# Substitutions in a nanobody designed against a DUF982 protein

The target was the DUF982 domain-containing protein of Mesorhizobium liriopis.

Target sequence: MEHLSFHTPLVIFARDPSEVVLISTVAEALAFLFVRAQREDNRHWKAALESCRIAELGRGTTTAARSTFVAAIRQAGMLVDVNLAAI

Starting nanobody, numbered sequentially along the chain: DVQLVESGGGLVQPGGSLRLSCAASGRDISSYISGWFRQAPGKEREFVVAINWDFGKLDAVSLEGRFTISRDNAKNTVYLQINSLRPEDTAVYYCASANPSSGYGVTITGYMRYWGQGTLVTVSS

Structure prediction before any mutation:
Amino acid sequence: MEHLSFHTPLVIFARDPSEVVLISTVAEALAFLFVRAQREDNRHWKAALESCRIAELGRGTTTAARSTFVAAIRQAGMLVDVNLAAI
Amino acid sequence: DVQLVESGGGLVQPGGSLRLSCAASGRDISSYISGWFRQAPGKEREFVVAINWDFGKLDAVSLEGRFTISRDNAKNTVYLQINSLRPEDTAVYYCASANPSSGYGVTITGYMRYWGQGTLVTVSS
């Protein structure tokens, strides 16, 4: 059981490489941001990294981490589905 | 392909420090994600630290910042600095790398494609 799970998972339509990625936890979001870090100074990407990290340290919330992550993904030009319904 | 060779392991006393090296050959890894992992006897391999192409770093929170990764692109080599060594740090330490353009995974560990053979660090109690 993940301690820092998002209330609703995210589906990211990633590129470079092109793939569909399911992100359910703060740790998974951190890994995604880290592996795909932007070369240029991108404040949304940096804010998402920071928000996810402070949640992991117990000083922030998973809701804030999720919101900043979604913003960073959209700013980078990737599609994200925030309302994955349970099947 | 990329070959990774770790070195610098050995016996150290508690409170000591150690620097491990991971020499890469076959390809330039300056644009890769690289990391250090460890496996203590009877335990699963665990993530320690990673460095990305832009020198960004991520470490395991439970390790309290005692582990620092660095990369020297001119030498195609990744380093692990271990400070304030404790007996529970005794493990085989592995270097790993992956090309971010071709990797899959949702965890840092699962993302890694190339693995070294490991170097043993023993911290005597």
């Amino acid at each position: 059981m993940e301690h820092l799970s998002f209330h609703t998972p995210l589906v990211i339509f990633a590129r470079d490489p092109s793939e569909v990625v399911l992100i359910s936890t703060v740790a998974e979001a951190l890994a995604f941001l880290f592996v795909r870090a932007q070369r240029e100074d991108n404040r949304h990407w940096k804010a998402a990294l920071e928000s996810c990290r402070i949640a992991e340290l117990g000083r922030g919330t998973t809701t804030a981490a999720r919101s900043t992550f979604v913003a960073a993904i959209r700013q980078a030009g990737m599609l994200v589905d925030v309302n994955l319904a349970a099947i | 392909d990329v070959q990774l060779v770790e070195s610098g392991g050995g016996l150290v006393q508690p409170g000591g420090s150690l620097r491990l090296s991971c020499a890469a050959s076959g390809r330039d890894i300056s644009s890769y994600i690289s990391g250090w992992f460890r496996q203590a006897p009877g335990k699963e391999r665990e993530f320690v630290v990673a460095i990305n192409w832009d020198f960004g770093k991520l470490d395991a929170v439970s390790l309290e910042g005692r582990f620092t990764i660095s990369r020297d692109n001119a030498k195609n080599t990744v380093y692990l600095q271990i400070n304030s060594l404790r007996p529970e740090d005794t493990a085989v330490y592995y270097c790993a790398s992956a090309n971010p353009s071709s990797g899959y995974g949702v965890t840092i560990t699962g993302y890694m494609r190339y693995w070294g053979q490991g170097t043993l660090v023993t911290v005597s109690s």

All structures were computed, and every effect on binding reflects a calculated interface score rather than a measurement.

## Step 1: Ile33Leu/Tyr104Trp/Ile108Leu

The nanobody substitutions Ile33Leu/Tyr104Trp/Ile108Leu were predicted to be harmless but no improvement, so the starting design was retained. In CDR1, Leu33 lay against the target's Phe34 and Val35, as isoleucine had. In CDR3, Tyr104 had only grazed target Glu19, whereas Trp104 formed a backbone hydrogen bond to it and packed against Val21, Ala31, Phe32 and Val35. Leu108 kept its contact with target Ala31 but lost Phe34, so gains and losses may have cancelled.

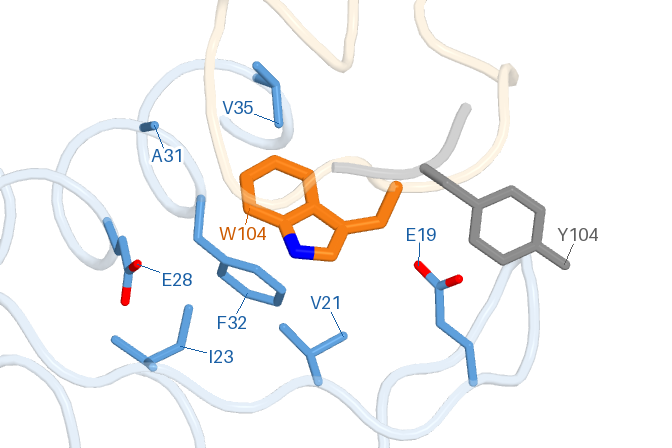
Tyr104Trp, with the old side chain in gray, the new one in orange and target residues, including Glu19, Val21, Phe32 and Val35, in blue. Dashes in these pictures mark polar contacts in a single prediction; the text goes by what most predictions agree on, which may be fewer bonds.

## Step 2: Ala50Leu

Ala50Leu, in CDR2, was far inferior by the score and was dropped. The alanine's methyl group had rested against target Phe34, and with leucine the nanobody could not be placed reliably on the target. The space beside that aromatic ring was probably too tight for a side chain this long.

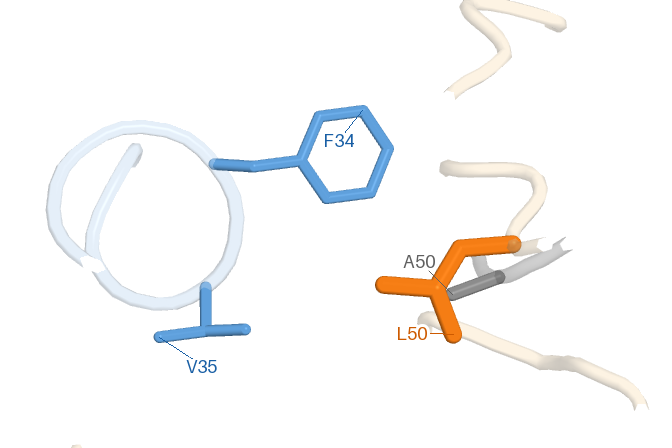
Ala50Leu beside target Phe34 and Val35.

## Step 3: Trp53Phe/Gly103Asn/Ile108Lys

The predicted effect of Trp53Phe/Gly103Asn/Ile108Lys was strongly negative, and the set was discarded. Trp53 had contacted target Ala37, Gly103 had skimmed Pro17 and Glu19, and Ile108 had covered Ala31 and Phe34. The variant gave no dependable model of the complex. Placing a charged lysine on a nonpolar patch is a plausible cause, although the substitutions were not tested separately.

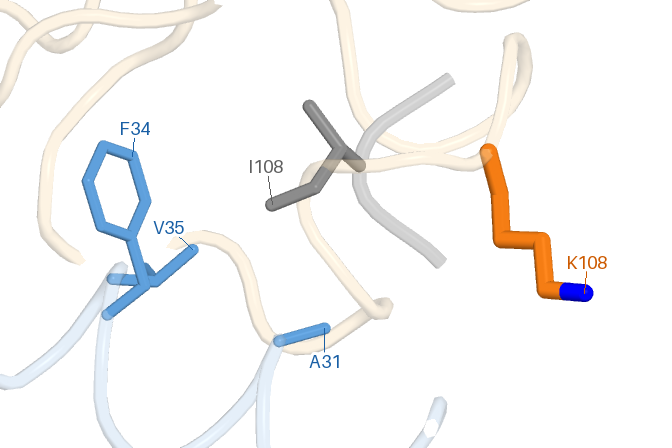
Ile108Lys, laid onto the earlier design's pose, near target Ala31, Phe34 and Val35.

## Step 4: Trp53Arg

Trp53Arg, in CDR2, was predicted to be helpful and gave the best design so far. The tryptophan had packed against target Ala37, which the arginine hardly reached, so the contacts did not explain the gain. A flexible, charged side chain may simply have suited the edge of the interface better than a large ring.

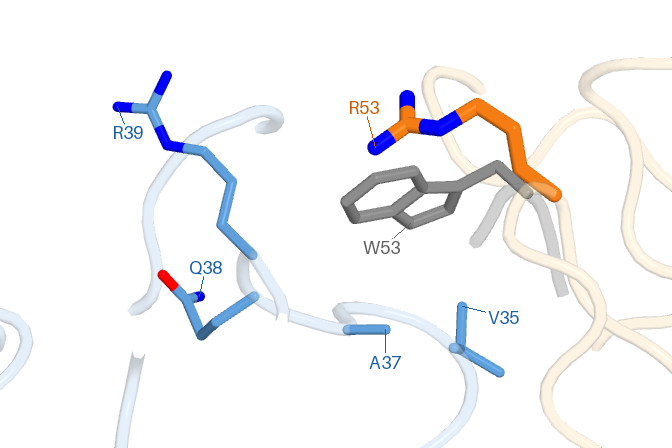
Trp53Arg with target Val35, Ala37, Gln38 and Arg39.

## Step 5: Tyr104Asn

Tyr104Asn left the score essentially unchanged and was not adopted. Like the tyrosine, the asparagine made only glancing contact with target Glu19. Exchanging an aromatic ring for a small amide at no apparent cost suggested that the ring had contributed little.

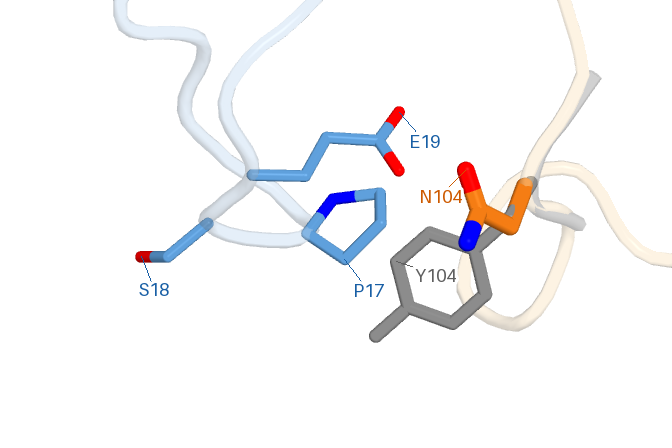
Tyr104Asn near target Pro17, Ser18 and Glu19.

## Step 6: Asn52Met/Tyr104Phe/Ile108Val

Asn52Met/Tyr104Phe/Ile108Val was predicted to be very harmful and was rejected. In the best design so far, Asn52 of CDR2 lay against target Phe34 and hydrogen-bonded to its backbone, while Ile108 met Ala31 and Phe34 and Tyr104 brushed Glu19. The variant had no trustworthy binding arrangement. Methionine cannot reproduce the amide's hydrogen bonding, and valine has less reach than isoleucine, but the loss could not be assigned to any one change.

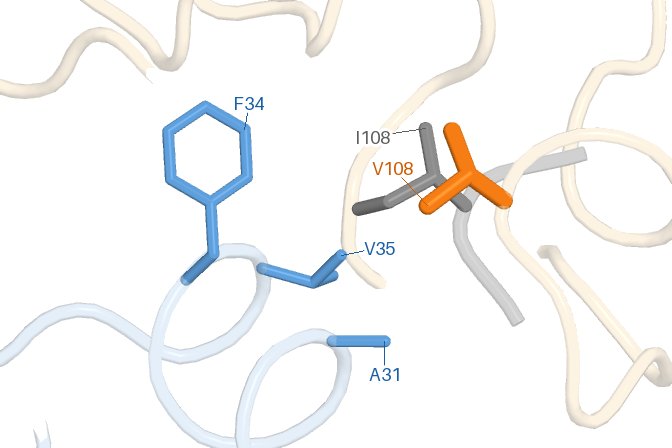
Ile108Val, superimposed on the earlier design's pose, with target Ala31, Phe34 and Val35.

## Step 7: Pro100Asn

The predicted effect of Pro100Asn, in CDR3, was neutral, and proline stayed. It had lightly touched target Pro17 and Val35, whereas asparagine found no consistent partner. Elsewhere, the nanobody's Gly103 gained a backbone hydrogen bond to target Glu19, and its Tyr111 reached Ala31. New contacts therefore did not guarantee a better score.

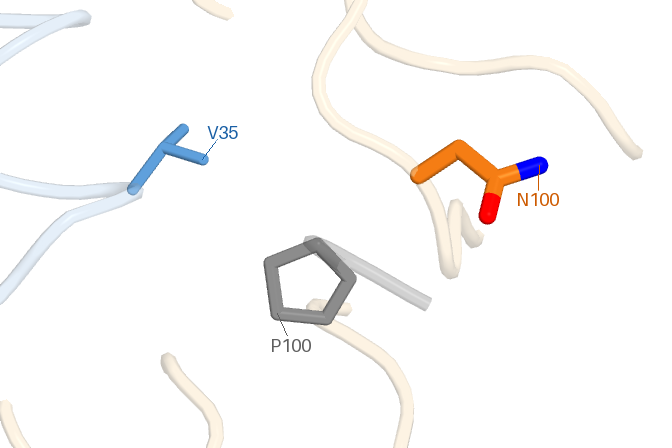
Pro100Asn beside target Val35.

## Step 8: Asn52Tyr

By the score, Asn52Tyr was far inferior to the best design so far and was set aside. It removed the amide that had bonded to the backbone of target Phe34, and no convincing complex was obtained. Changing position 52 alone was thus enough to undermine the predicted interface, probably because a bulky ring could not copy the close, directional fit of asparagine.

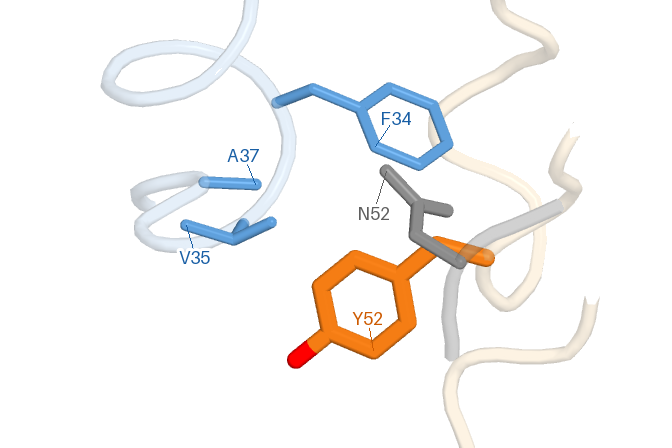
Asn52Tyr with target Phe34, Val35 and Ala37.

## Step 9: Tyr104Gly

Tyr104Gly had a positive predicted effect and was carried forward alongside Trp53Arg. Where tyrosine had scarcely met target Glu19, glycine formed a backbone hydrogen bond to it, and the nanobody's Tyr111 added a contact with target Ala31. Glycine allows backbone conformations that other residues disfavor, which may have let CDR3 settle against the target strand. Similar contacts had brought no benefit in step 7, however, so they were probably only part of the explanation.

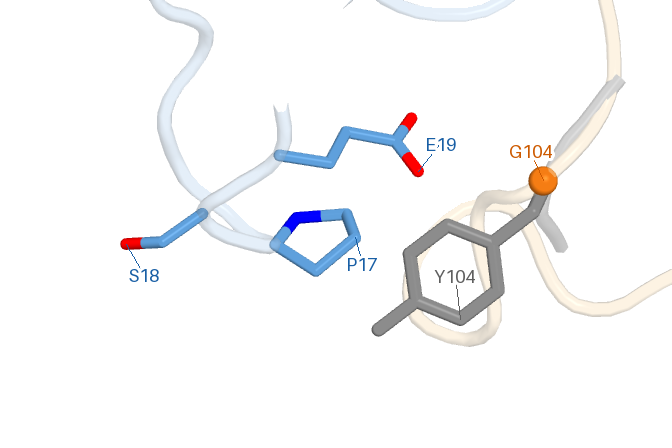
Tyr104Gly near target Pro17, Ser18 and Glu19.

## Step 10: Asn52Phe

Asn52Phe was predicted to be severely harmful, and asparagine was kept. A phenyl ring offered nothing to replace the hydrogen bond to the backbone of target Phe34, and the nanobody's placement became uncertain. Together with Asn52Tyr, the result suggested that this site needed a compact polar group, even though its target neighbor was aromatic.

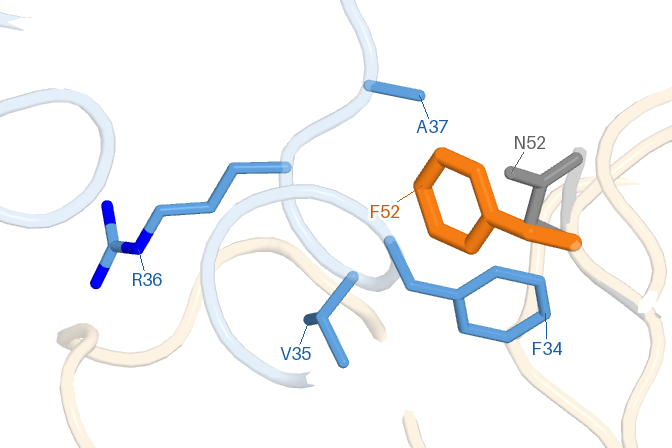
Asn52Phe, overlaid on the earlier design's pose, with target Phe34, Val35, Arg36 and Ala37.

## Step 11: Ala50Thr

Ala50Thr was predicted to be harmless, but offered no advantage and was not retained. Threonine met target Phe34 just as alanine had. Around it, the nanobody's Ile33 gained contact with Phe34 while Ile108 lost it, and Leu58 reached the target's Arg53. Position 50 apparently had room for a modest enlargement, though not for leucine.

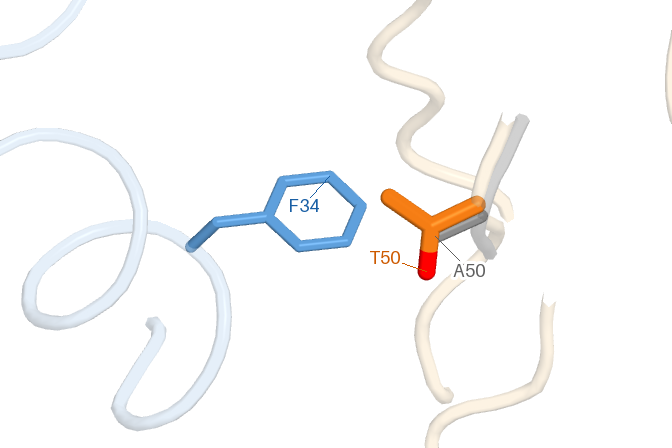
Ala50Thr beside target Phe34.

## Step 12: Asn52Ser/Gly104His/Ile108Leu

The combination Asn52Ser/Gly104His/Ile108Leu was inferior by the score and went no further. Ser52 still touched target Phe34 but lacked the bond to its backbone. His104 hydrogen-bonded to target Glu19 in place of glycine's backbone bond, and Leu108 held Ala31 but not Phe34.

The nanobody's Tyr111 also lost target Ala31, while its Ile33 gained Phe34 and its Phe55 gained Phe34 and Ala37. This extra packing seemingly failed to offset the losses, whose individual costs were unresolved.

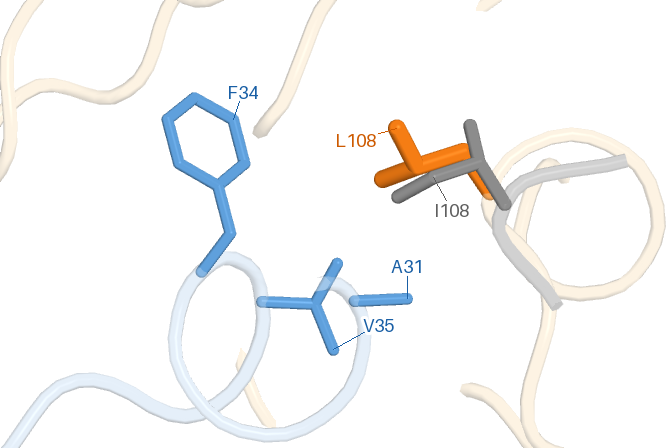
Ile108Leu with target Ala31, Phe34 and Val35.

## Step 13: Pro100Phe

For Pro100Phe the predicted effect was negative, so proline remained. It had lain at the fringe of target Asp16, Pro17 and Val35, and phenylalanine only brushed Asp16. Such faint contacts explained little. Since asparagine had been tolerated here, the ring's bulk was a likelier cause than the loss of proline's rigidity.

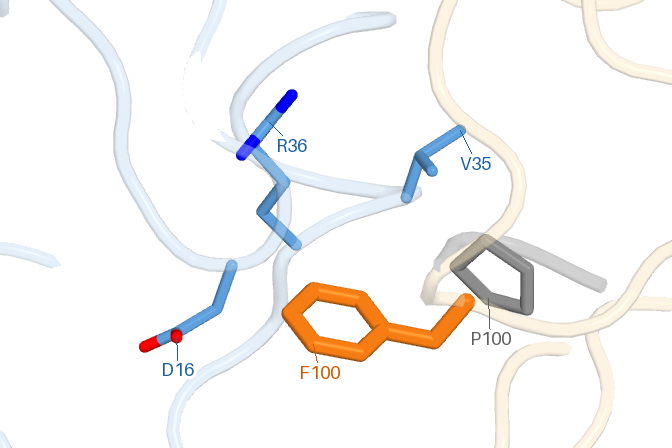
Pro100Phe near target Asp16, Val35 and Arg36.

## Step 14: Ile108Thr

Ile108Thr proved far inferior by the score and was discarded. Isoleucine had covered target Ala31 and Phe34, but threonine made no lasting contact, and the nanobody moved on the target. Its Val106 slid from target Glu28 onto Ala31 and Phe34, its Gly104 lost the bond to Glu19, and its Tyr111 left Ala31. A smaller side chain bearing a hydroxyl probably could not anchor CDR3 on this nonpolar helix face.

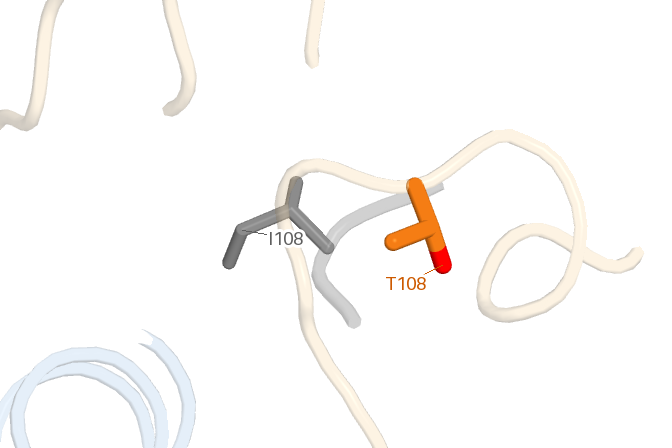
Ile108Thr, with the old binder laid onto the new pose and no target residue close enough to draw.

## Step 15: Leu58Gly

Leu58Gly, in CDR2, had a large negative predicted effect and was rejected. Leucine had rested on target Leu30 and Phe34, and glycine had no side chain to take its place. The nanobody shifted, separating its framework residue Val61 from target Leu57 and its Tyr111 from Ala31. Hydrophobic bulk at position 58 appeared to help hold the whole domain in position.

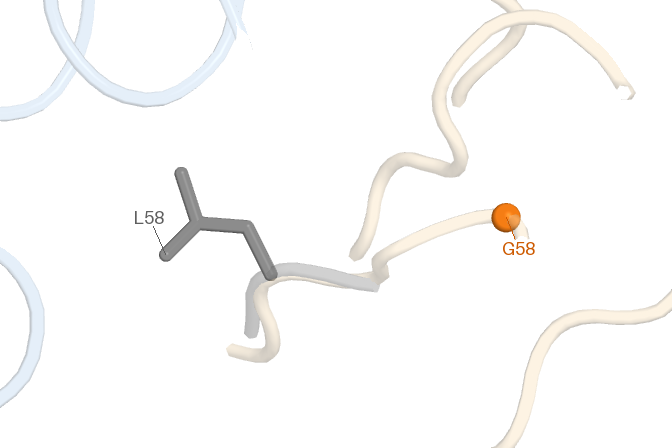
Leu58Gly, with the old binder superimposed on the new pose and no target residue within drawing range.

## Step 16: Gly56Tyr/Leu58Trp/Ser102Thr

Gly56Tyr/Leu58Trp/Ser102Thr was superior by the score and became the best design so far. Gly56 had hardly reached target Phe34, whereas Tyr56 packed against both Phe34 and Leu49. Trp58 preserved leucine's contacts with target Leu30 and Phe34, added Ala31 and hydrogen-bonded to the target's Glu56. Thr102, like serine, merely grazed target Pro17. Elsewhere, the nanobody's Ile33 gained Phe34 and its Pro100 gained Val35, while its Ile108 lost Ala31.

Tryptophan combines a broad nonpolar face with a hydrogen-bond donor, which suits a hydrophobic patch bordered by a carboxylate. The two aromatic residues probably supplied the gain, but neither was tested alone.

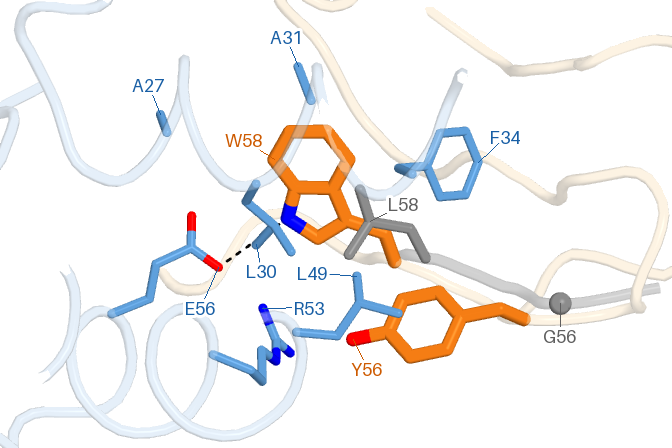
Leu58Trp and Gly56Tyr among target residues including Leu30, Ala31, Phe34, Leu49 and Glu56.

## Step 17: Tyr56Gly/Trp58Leu/Ile108Leu

Tyr56Gly/Trp58Leu/Ile108Leu was predicted to be harmful and was not adopted. Gly56 lost target Leu49 and only skimmed Phe34. Leu58 kept Phe34 but gave up Leu30, Ala31 and the bond to target Glu56, while Leu108 contacted Ala31 instead of Phe34. The contacts recently gained by the nanobody's Ile33 and Pro100 also disappeared. This was consistent with a benefit from the aromatic pair, although Ile108Leu may have shared in the loss.

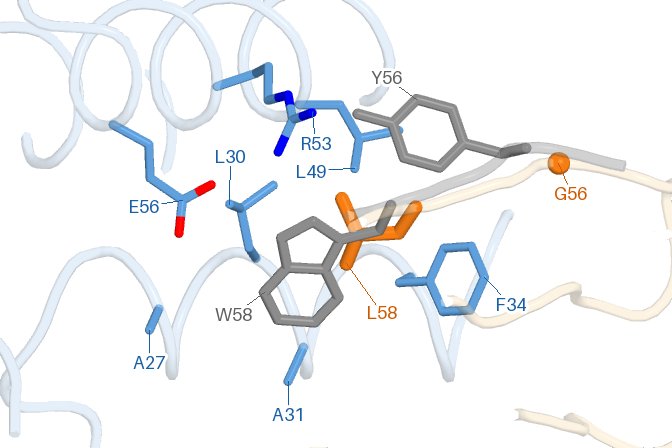
Trp58Leu and Tyr56Gly among target residues including Leu30, Ala31, Phe34, Leu49 and Glu56.

## Step 18: Tyr111Arg

The predicted effect of Tyr111Arg, in CDR3, was negative, and tyrosine was retained. Its ring had lain on target Ala31 and Val35. Arginine kept Val35 and formed a salt bridge with target Glu19, but lost Ala31 and came close to target Arg36. Repulsion between like charges and poorer nonpolar packing probably outweighed the new ion pair.

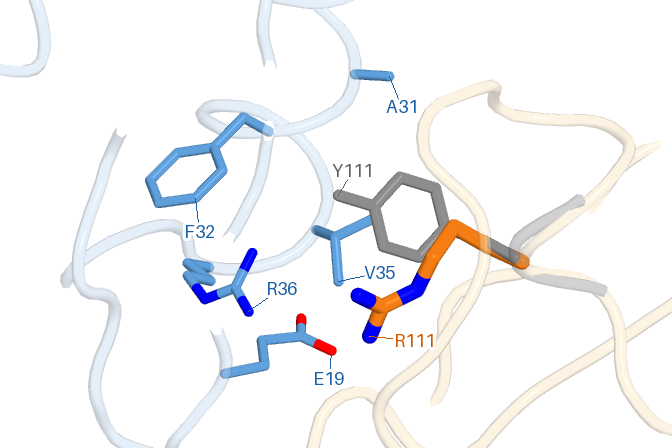
Tyr111Arg with target Glu19, Ala31, Phe32, Val35 and Arg36.

## The final design and what the target favors

The best design overall came from step 16 and carried Trp53Arg/Gly56Tyr/Leu58Trp/Ser102Thr/Tyr104Gly. It was far superior to the starting nanobody by the score, and its interface was modelled with confidence.

Final sequence: DVQLVESGGGLVQPGGSLRLSCAASGRDISSYISGWFRQAPGKEREFVVAINRDFYKWDAVSLEGRFTISRDNAKNTVYLQINSLRPEDTAVYYCASANPSTGGGVTITGYMRYWGQGTLVTVSS

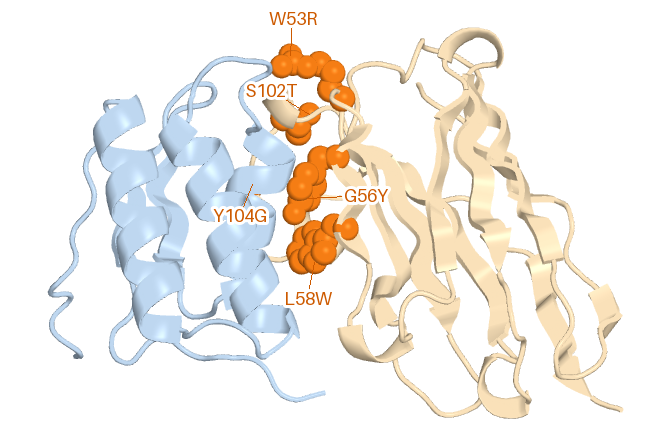
The whole final complex, with the target in pale blue, the nanobody in pale orange and side chains that differ from the start as orange spheres.

The predictions favored a binder that surrounded the target's Phe34 and covered the neighboring Leu30, Ala31 and Val35. That meant a small residue at nanobody position 50, alanine or threonine, and Asn52 to bond with the target backbone. It also meant nonpolar surfaces from Ile33, Ile108 and Tyr111 and a substantial hydrophobic side chain at 58, with the best result coming when Trp58 accompanied Tyr56.

Around this core, the predictions favored Gly104, whose backbone bonded to target Glu19, and arginine at 53, despite its closeness to target Arg39 in the final model. The nanobody's Asp59 formed a salt bridge and a backbone hydrogen bond with the target's Arg53, its Val61 lay on Glu56 and Leu57, and its Val106 lay on Glu28, although these positions were never varied.

The predictions argued against leucine at 50, aromatic rings at 52, glycine at 58, phenylalanine at 100, threonine at 108 and arginine at 111. In general, they favored close nonpolar packing around target Phe34 that left the binder's compact residues at 50 and 52 in place.